# A helical minibinder against ribosomal protein bS6

Target, small ribosomal subunit protein bS6 from Clostridia: MNKYELAMILSPVLDEEGRVEEVAKIQATLERFGAKIEKVDDWGKRKLAYEIKKVNEGFYSFTAFEAPADAPAEIESRMRIMENVLRYLIIRKEA

Starting binder, 89 residues: SKEAKEAKRAEEAERLIQQFELAVNIILLMGKVIRNPDESEKKKKSAKGILERATKHLPKLIDKLEKTLDKEKFRKIMTKYYKKFRKAQ

Computed backbone of the complex, before any changes:
Amino acid sequence: MNKYELAMILSPVLDEEGRVEEVAKIQATLERFGAKIEKVDDWGKRKLAYEIKKVNEGFYSFTAFEAPADAPAEIESRMRIMENVLRYLIIRKEA
Amino acid sequence: SKEAKEAKRAEEAERLIQQFELAVNIILLMGKVIRNPDESEKKKKSAKGILERATKHLPKLIDKLEKTLDKEKFRKIMTKYYKKFRKAQ
Repeated sequence: MNKYELAMILSPVLDEEGRVEEVAKIQATLERFGAKIEKVDDWGKRKLAYEIKKVNEGFYSFTAFEAPADAPAEIESRMRIMENVLRYLIIRKEA
Repeated sequence: SKEAKEAKRAEEAERLIQQFELAVNIILLMGKVIRNPDESEKKKKSAKGILERATKHLPKLIDKLEKTLDKEKFRKIMTKYYKKFRKAQ
């Protein structure tokens, strides 16, 4: 088990219900691949440093989790096709 | 096949560019949060941790980009984001 942080930007056009649903899908995806979620840090809508997919803002979220070493690749492959996830990055935290 | 290898490399390059873009956005955002007197101490503490982790990860992404992209495209991307960091000062 390694410690990770998932950083992501969600589409700014999501309403509150849509954002809650999208976060739930992402958390389920993490857990499906053996992740144990430690903390979810929602930063709300923030201005982007530069335009992504024609938008200048998005919802930033940071999720701390533990998972097997092969989980990040599987999680990334699933998040890559999620329409409302503009960007994602999994960083391994130091042991 | 040569075409399959080229497509796989292009897909990897696109993933790395998107991850690098997010890392840069995070670093710039967290810097603004830390310098903003209206942000809470709790939020600034969280921002410092996130900034540290993203900054430490960035060289790994840059190294992968350099190995995956041709030199011309790599230089263009680095120059673009270097300008972003200077403007954020």

The site is mainly a face of the target's β-sheet, where A7, I9, W43, Y60, F62, L89 and I91 lie among the charged E5, D41, R46 and R87. A target loop carrying A49 and Y50 borders it. The binder's first two helices cover the sheet, and its first and third meet the loop. All structures and binding changes described here are model predictions, not observations.

## 1. Q18V/E21Q/N25S

This variant is less likely to bind, by the model. In helix 1, V18 still touches target R87, but neutral Q21 gives up the salt bridge to it. The shorter S25 loses asparagine's hydrogen bonds to target A49 and Y50. Either loss could contribute, and the starting design remains the current lead.

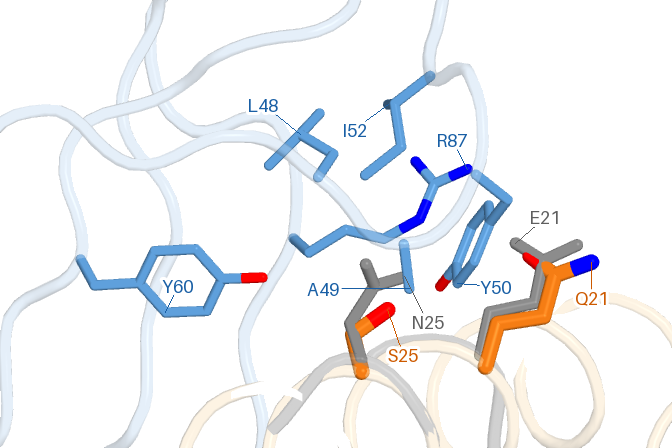
N25S and E21Q near target A49, Y50 and R87, with old side chains gray, new ones orange and target residues blue. Dashes in these pictures mark polar contacts in a single prediction; the text follows the consensus of the predictions, so the two can differ.

## 2. A47V/I50W/A54M

These helix 2 substitutions are computed to be strongly unfavorable. V47 stays against target W43, W50 trades that ring for E5 and A7 while keeping F62, and M54 reaches L89. Three enlargements together may crowd the interface, though the contacts show no clear cause.

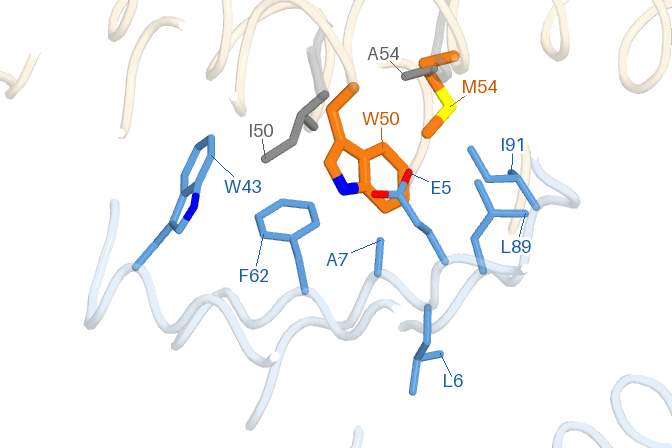
I50W and A54M near target E5, W43, F62 and L89.

## 3. L22N/N25R/L28I

By the model, binding becomes much less likely. Binder L22 fills a largely hydrophobic patch, and polar N22 loses its contacts with target A7, I9 and L89. R25 brings positive charge near target R87, while I28 shifts from target A49 to Y50. Lost burial and repulsion are both plausible costs.

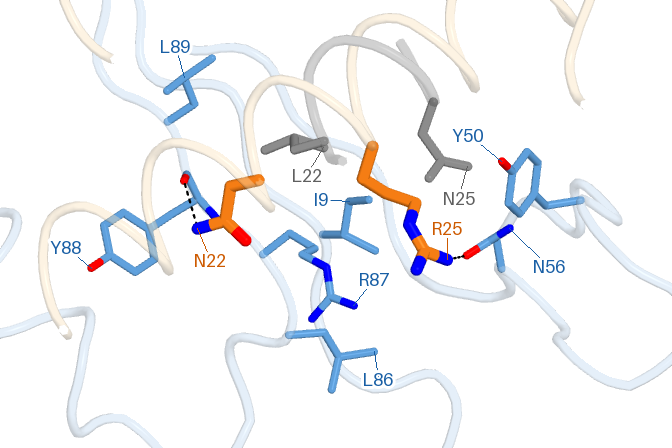
L22N and N25R near target I9, R87, Y88 and L89.

## 4. K43Y/H57V

The computed effect of this helix 2 pair is neutral. Y43 removes a like charge near target R46, stays against W43 and hydrogen-bonds to the D42 backbone. V57 keeps target I91 but loses L89. Gains and losses may cancel, and the lead stands.

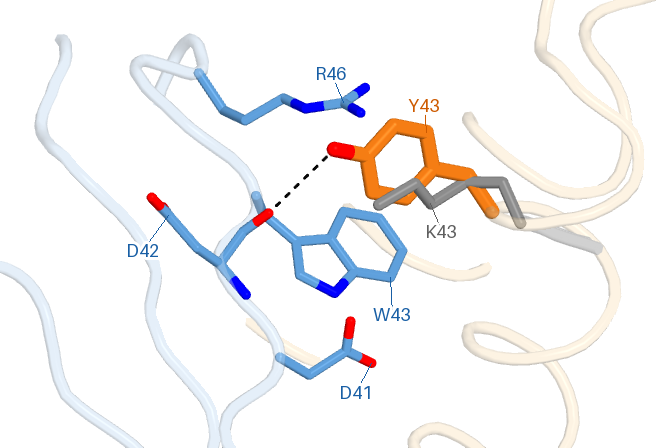
K43Y near target D42, W43 and R46.

## 5. A23I/R53I

The variant is about as likely to bind as the lead, by the model. I23 gains contact with target L89. I53 rests against target I91 and K93, shedding both arginine's salt bridge to E5 and its like-charge pairing with K93. That bridge appears dispensable here.

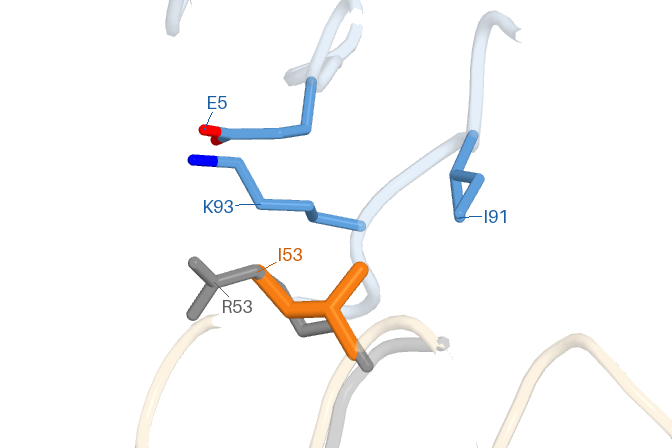
R53I near target E5, I91 and K93.

## 6. I50Y/K80R

This pair is computed to be favorable and becomes the current lead. Binder Y50 keeps isoleucine's contacts with target W43 and F62, reaches E5, and replaces binder S46 as hydrogen-bond partner to target D41. A ring with a polar tip suits this boundary between aromatic and acidic residues. Binder R80, in helix 3, only grazes the target loop, so tyrosine is the likelier contributor.

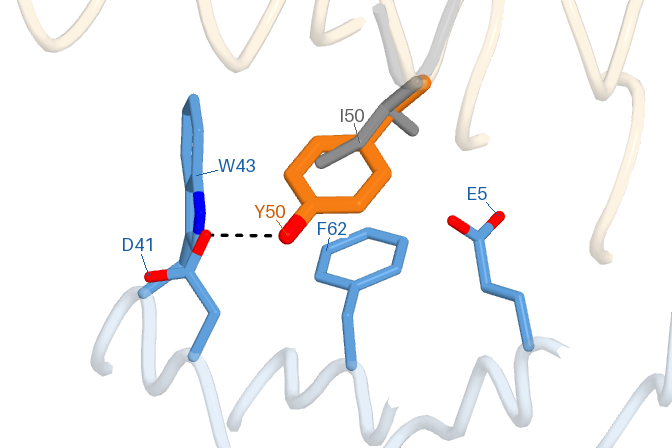
I50Y near target E5, D41, W43 and F62.

## 7. I26Q/S46N

The model makes this variant much less likely to bind than the new lead. Q26 still meets target F62, but places an amide where a hydrocarbon lay against the ring. N46 gains a hydrogen bond to target D41, and binder L29 loses target R46. Burying the polar amide may be the main cost.

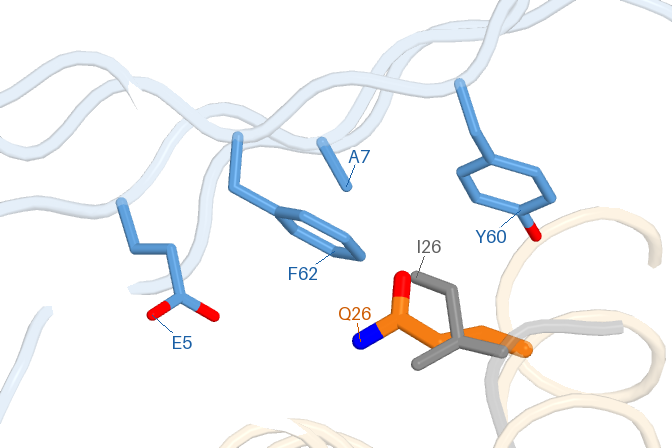
I26Q near target A7, Y60 and F62.

## 8. A23K/S46V/R53Y

Together these are computed to be highly unfavorable. K23 puts a charged side chain against hydrophobic target L89, and V46 meets W43. Y53 touches target I91 but loses E5 and K93. Variant 5 tolerates losing the E5 salt bridge, so the lysine or the added bulk may matter more.

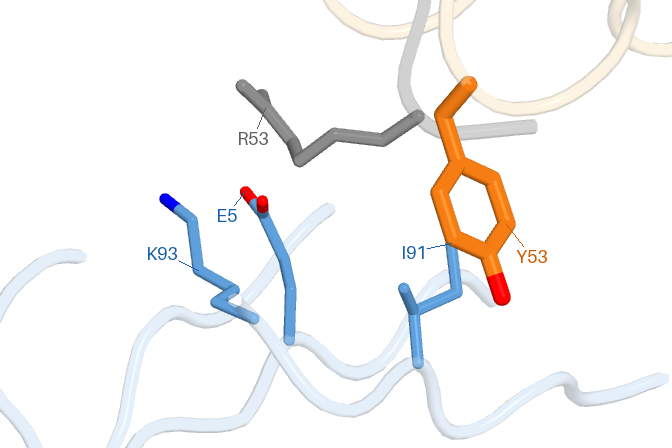
R53Y near target E5, I91 and K93.

## 9. V33R/Y50I

Binding is far less likely, by the model. At the end of helix 1, R33 keeps valine's contact with target W43 but brings a like charge near R46. Restoring binder I50 removes tyrosine's contacts with target E5 and D41. Both changes could hurt.

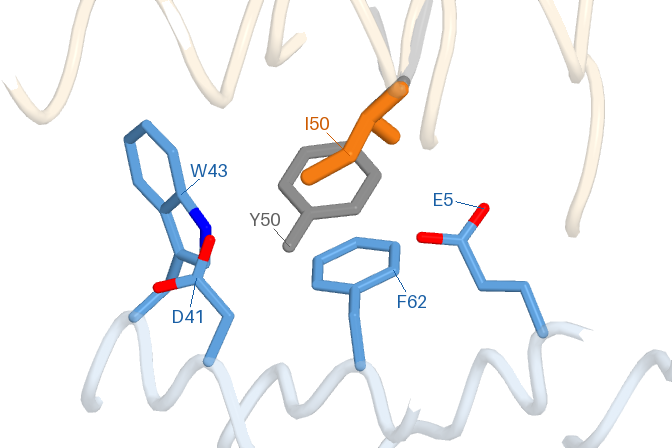
Y50I near target E5, D41, W43 and F62.

## 10. K43I/Y50T/K84Y

This combination is computed to be very unfavorable. Small T50 keeps only target F62, losing W43, E5 and D41, which probably leaves the site underfilled. I43 stays against target W43. In helix 3, Y84 still touches target Y50 but lacks lysine's hydrogen bond to the A49 backbone.

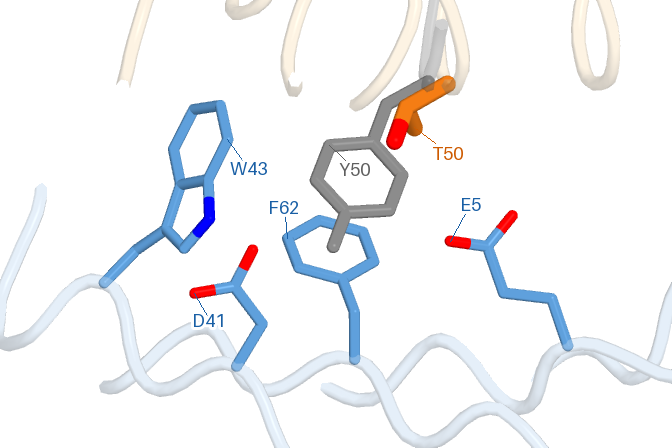
Y50T near target E5, D41, W43 and F62.

## 11. Q18E/R80K

The model finds no real change in the likelihood of binding. E18 adds a salt bridge to target R87, which already pairs with binder E21. Returning to K80 removes only a glancing contact, consistent with tyrosine driving the gain in variant 6. The lead keeps Q18 and R80.

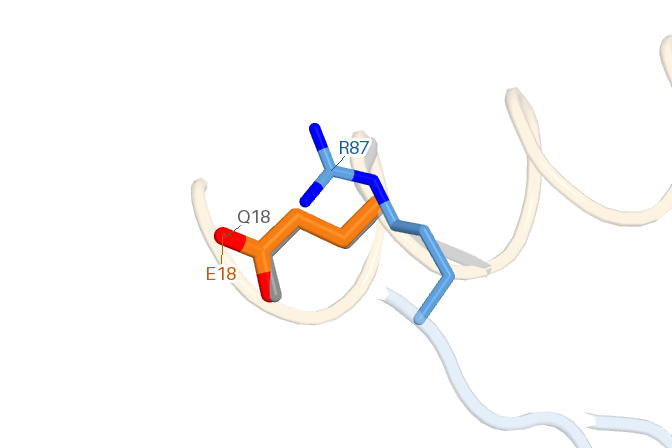
Q18E beside target R87.

## 12. Q19I/N25A/H57M

The computed effect is sharply unfavorable. I19 largely withdraws from target L89, while M57 preserves histidine's contacts with L89 and I91. A25 touches target Y50 but has no side-chain group to bond with the A49 backbone. As in variant 1, a small residue at 25 may hold the loop poorly.

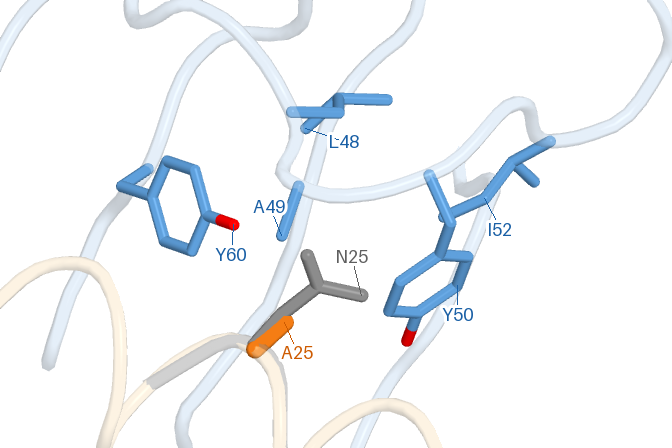
N25A near target A49, Y50 and Y60.

## 13. Q18L/N25Y

By the model, this variant is no more or less likely to bind. L18 keeps contact with target R87. Y25 spreads across target I9, Y60 and the loop, hydrogen-bonding to the backbone of Y50 instead of A49. The broader contact may simply compensate for the original bond.

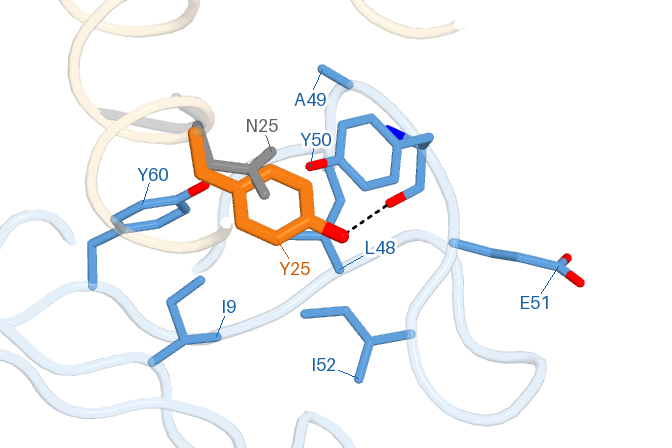
N25Y near target I9, L48, A49, Y50, I52 and Y60.

## 14. N25D/Y50I

This pair is computed to be neutral, leaving the lead in place. D25 retains a hydrogen bond to the target A49 backbone and adds one to Y60, possibly offsetting the E5 and D41 contacts that binder I50 gives up. Because Y50I is tolerated here, V33R becomes the stronger suspect in variant 9.

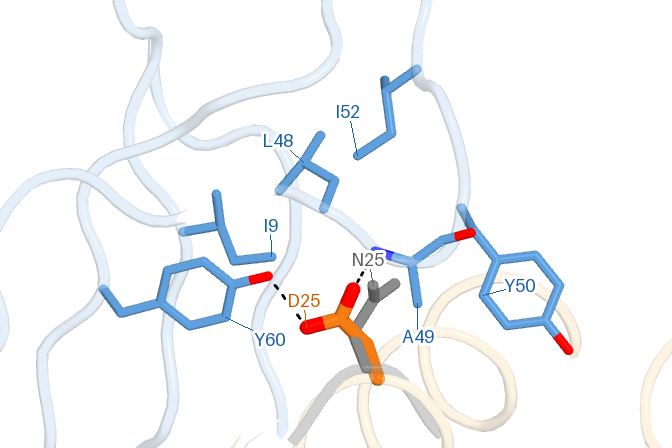
N25D near target A49, Y50 and Y60.

## 15. Q18K/V24T/A54Y

The variant is more likely to bind, by the model, and takes over as the current lead. Where A54 hardly reaches the target, Y54 covers A7, F62, L89 and I91 and hydrogen-bonds to E5. T24 adds a hydrogen bond to target Y50. These gains plausibly outweigh placing K18 near the like-charged target R87, although no substitution is tested alone.

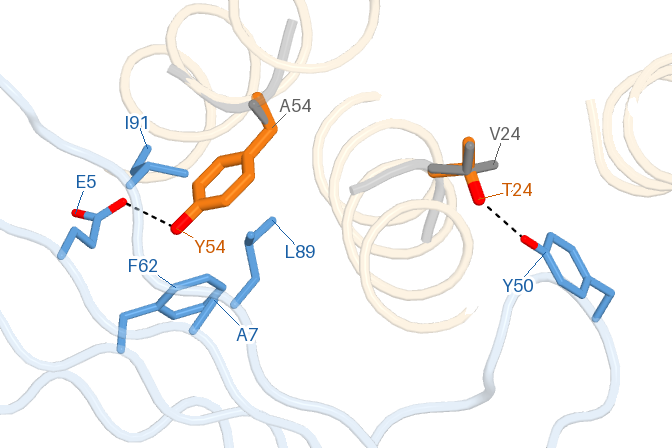
A54Y and V24T near target E5, A7, Y50, F62, L89 and I91.

## 16. E21D/Y54N/K84I

These substitutions are computed to be unfavorable. D21 preserves the salt bridge to target R87, and I84 still touches target Y50. N54, however, only brushes the sheet and loses the hydrogen bond to target E5, while binder T24 loses its bond to the loop. Emptying the space that tyrosine fills is the likeliest cause.

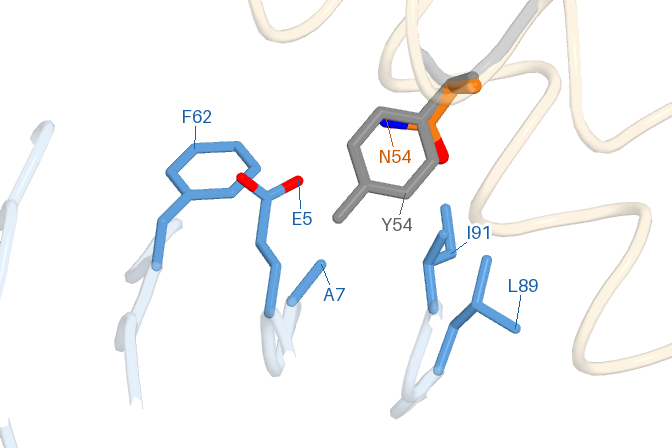
Y54N near target E5, A7, F62, L89 and I91.

## What the target asks of a binder

The best design is variant 15, which carries Q18K/V24T/I50Y/A54Y/K80R and has a confidently predicted interface.

Final sequence: SKEAKEAKRAEEAERLIKQFELATNIILLMGKVIRNPDESEKKKKSAKGYLERYTKHLPKLIDKLEKTLDKEKFRKIMTRYYKKFRKAQ

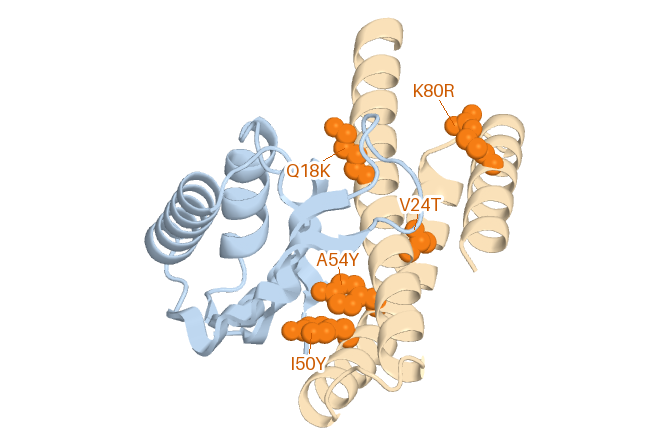
The final complex, with the target pale blue, the binder pale orange and side chains that differ from the start as orange spheres.

The predictions favor hydrophobic binder residues at 22, 26, 29, 30 and 33 across the sheet, although 29 and 30 are never varied. They also favor tyrosines at binder positions 50 and 54, whose rings cover target F62 and its neighbors while their hydroxyls reach D41 and E5. Bulk alone seems insufficient, given the variant with W50 and M54.

At the target loop, the favored arrangement has binder E21 bridging to target R87, a hydroxyl at 24, and a residue at 25 that can hydrogen-bond to the loop backbone: asparagine, with aspartate or tyrosine as possible alternatives. Binder positions 18 and 80 appear permissive.

The predictions argue against polar residues at binder positions 22 and 26, arginine at 25 or 33 near the target's own arginines, and small side chains at 25, 50 or 54. Each preference is inferred from substitutions made in combination.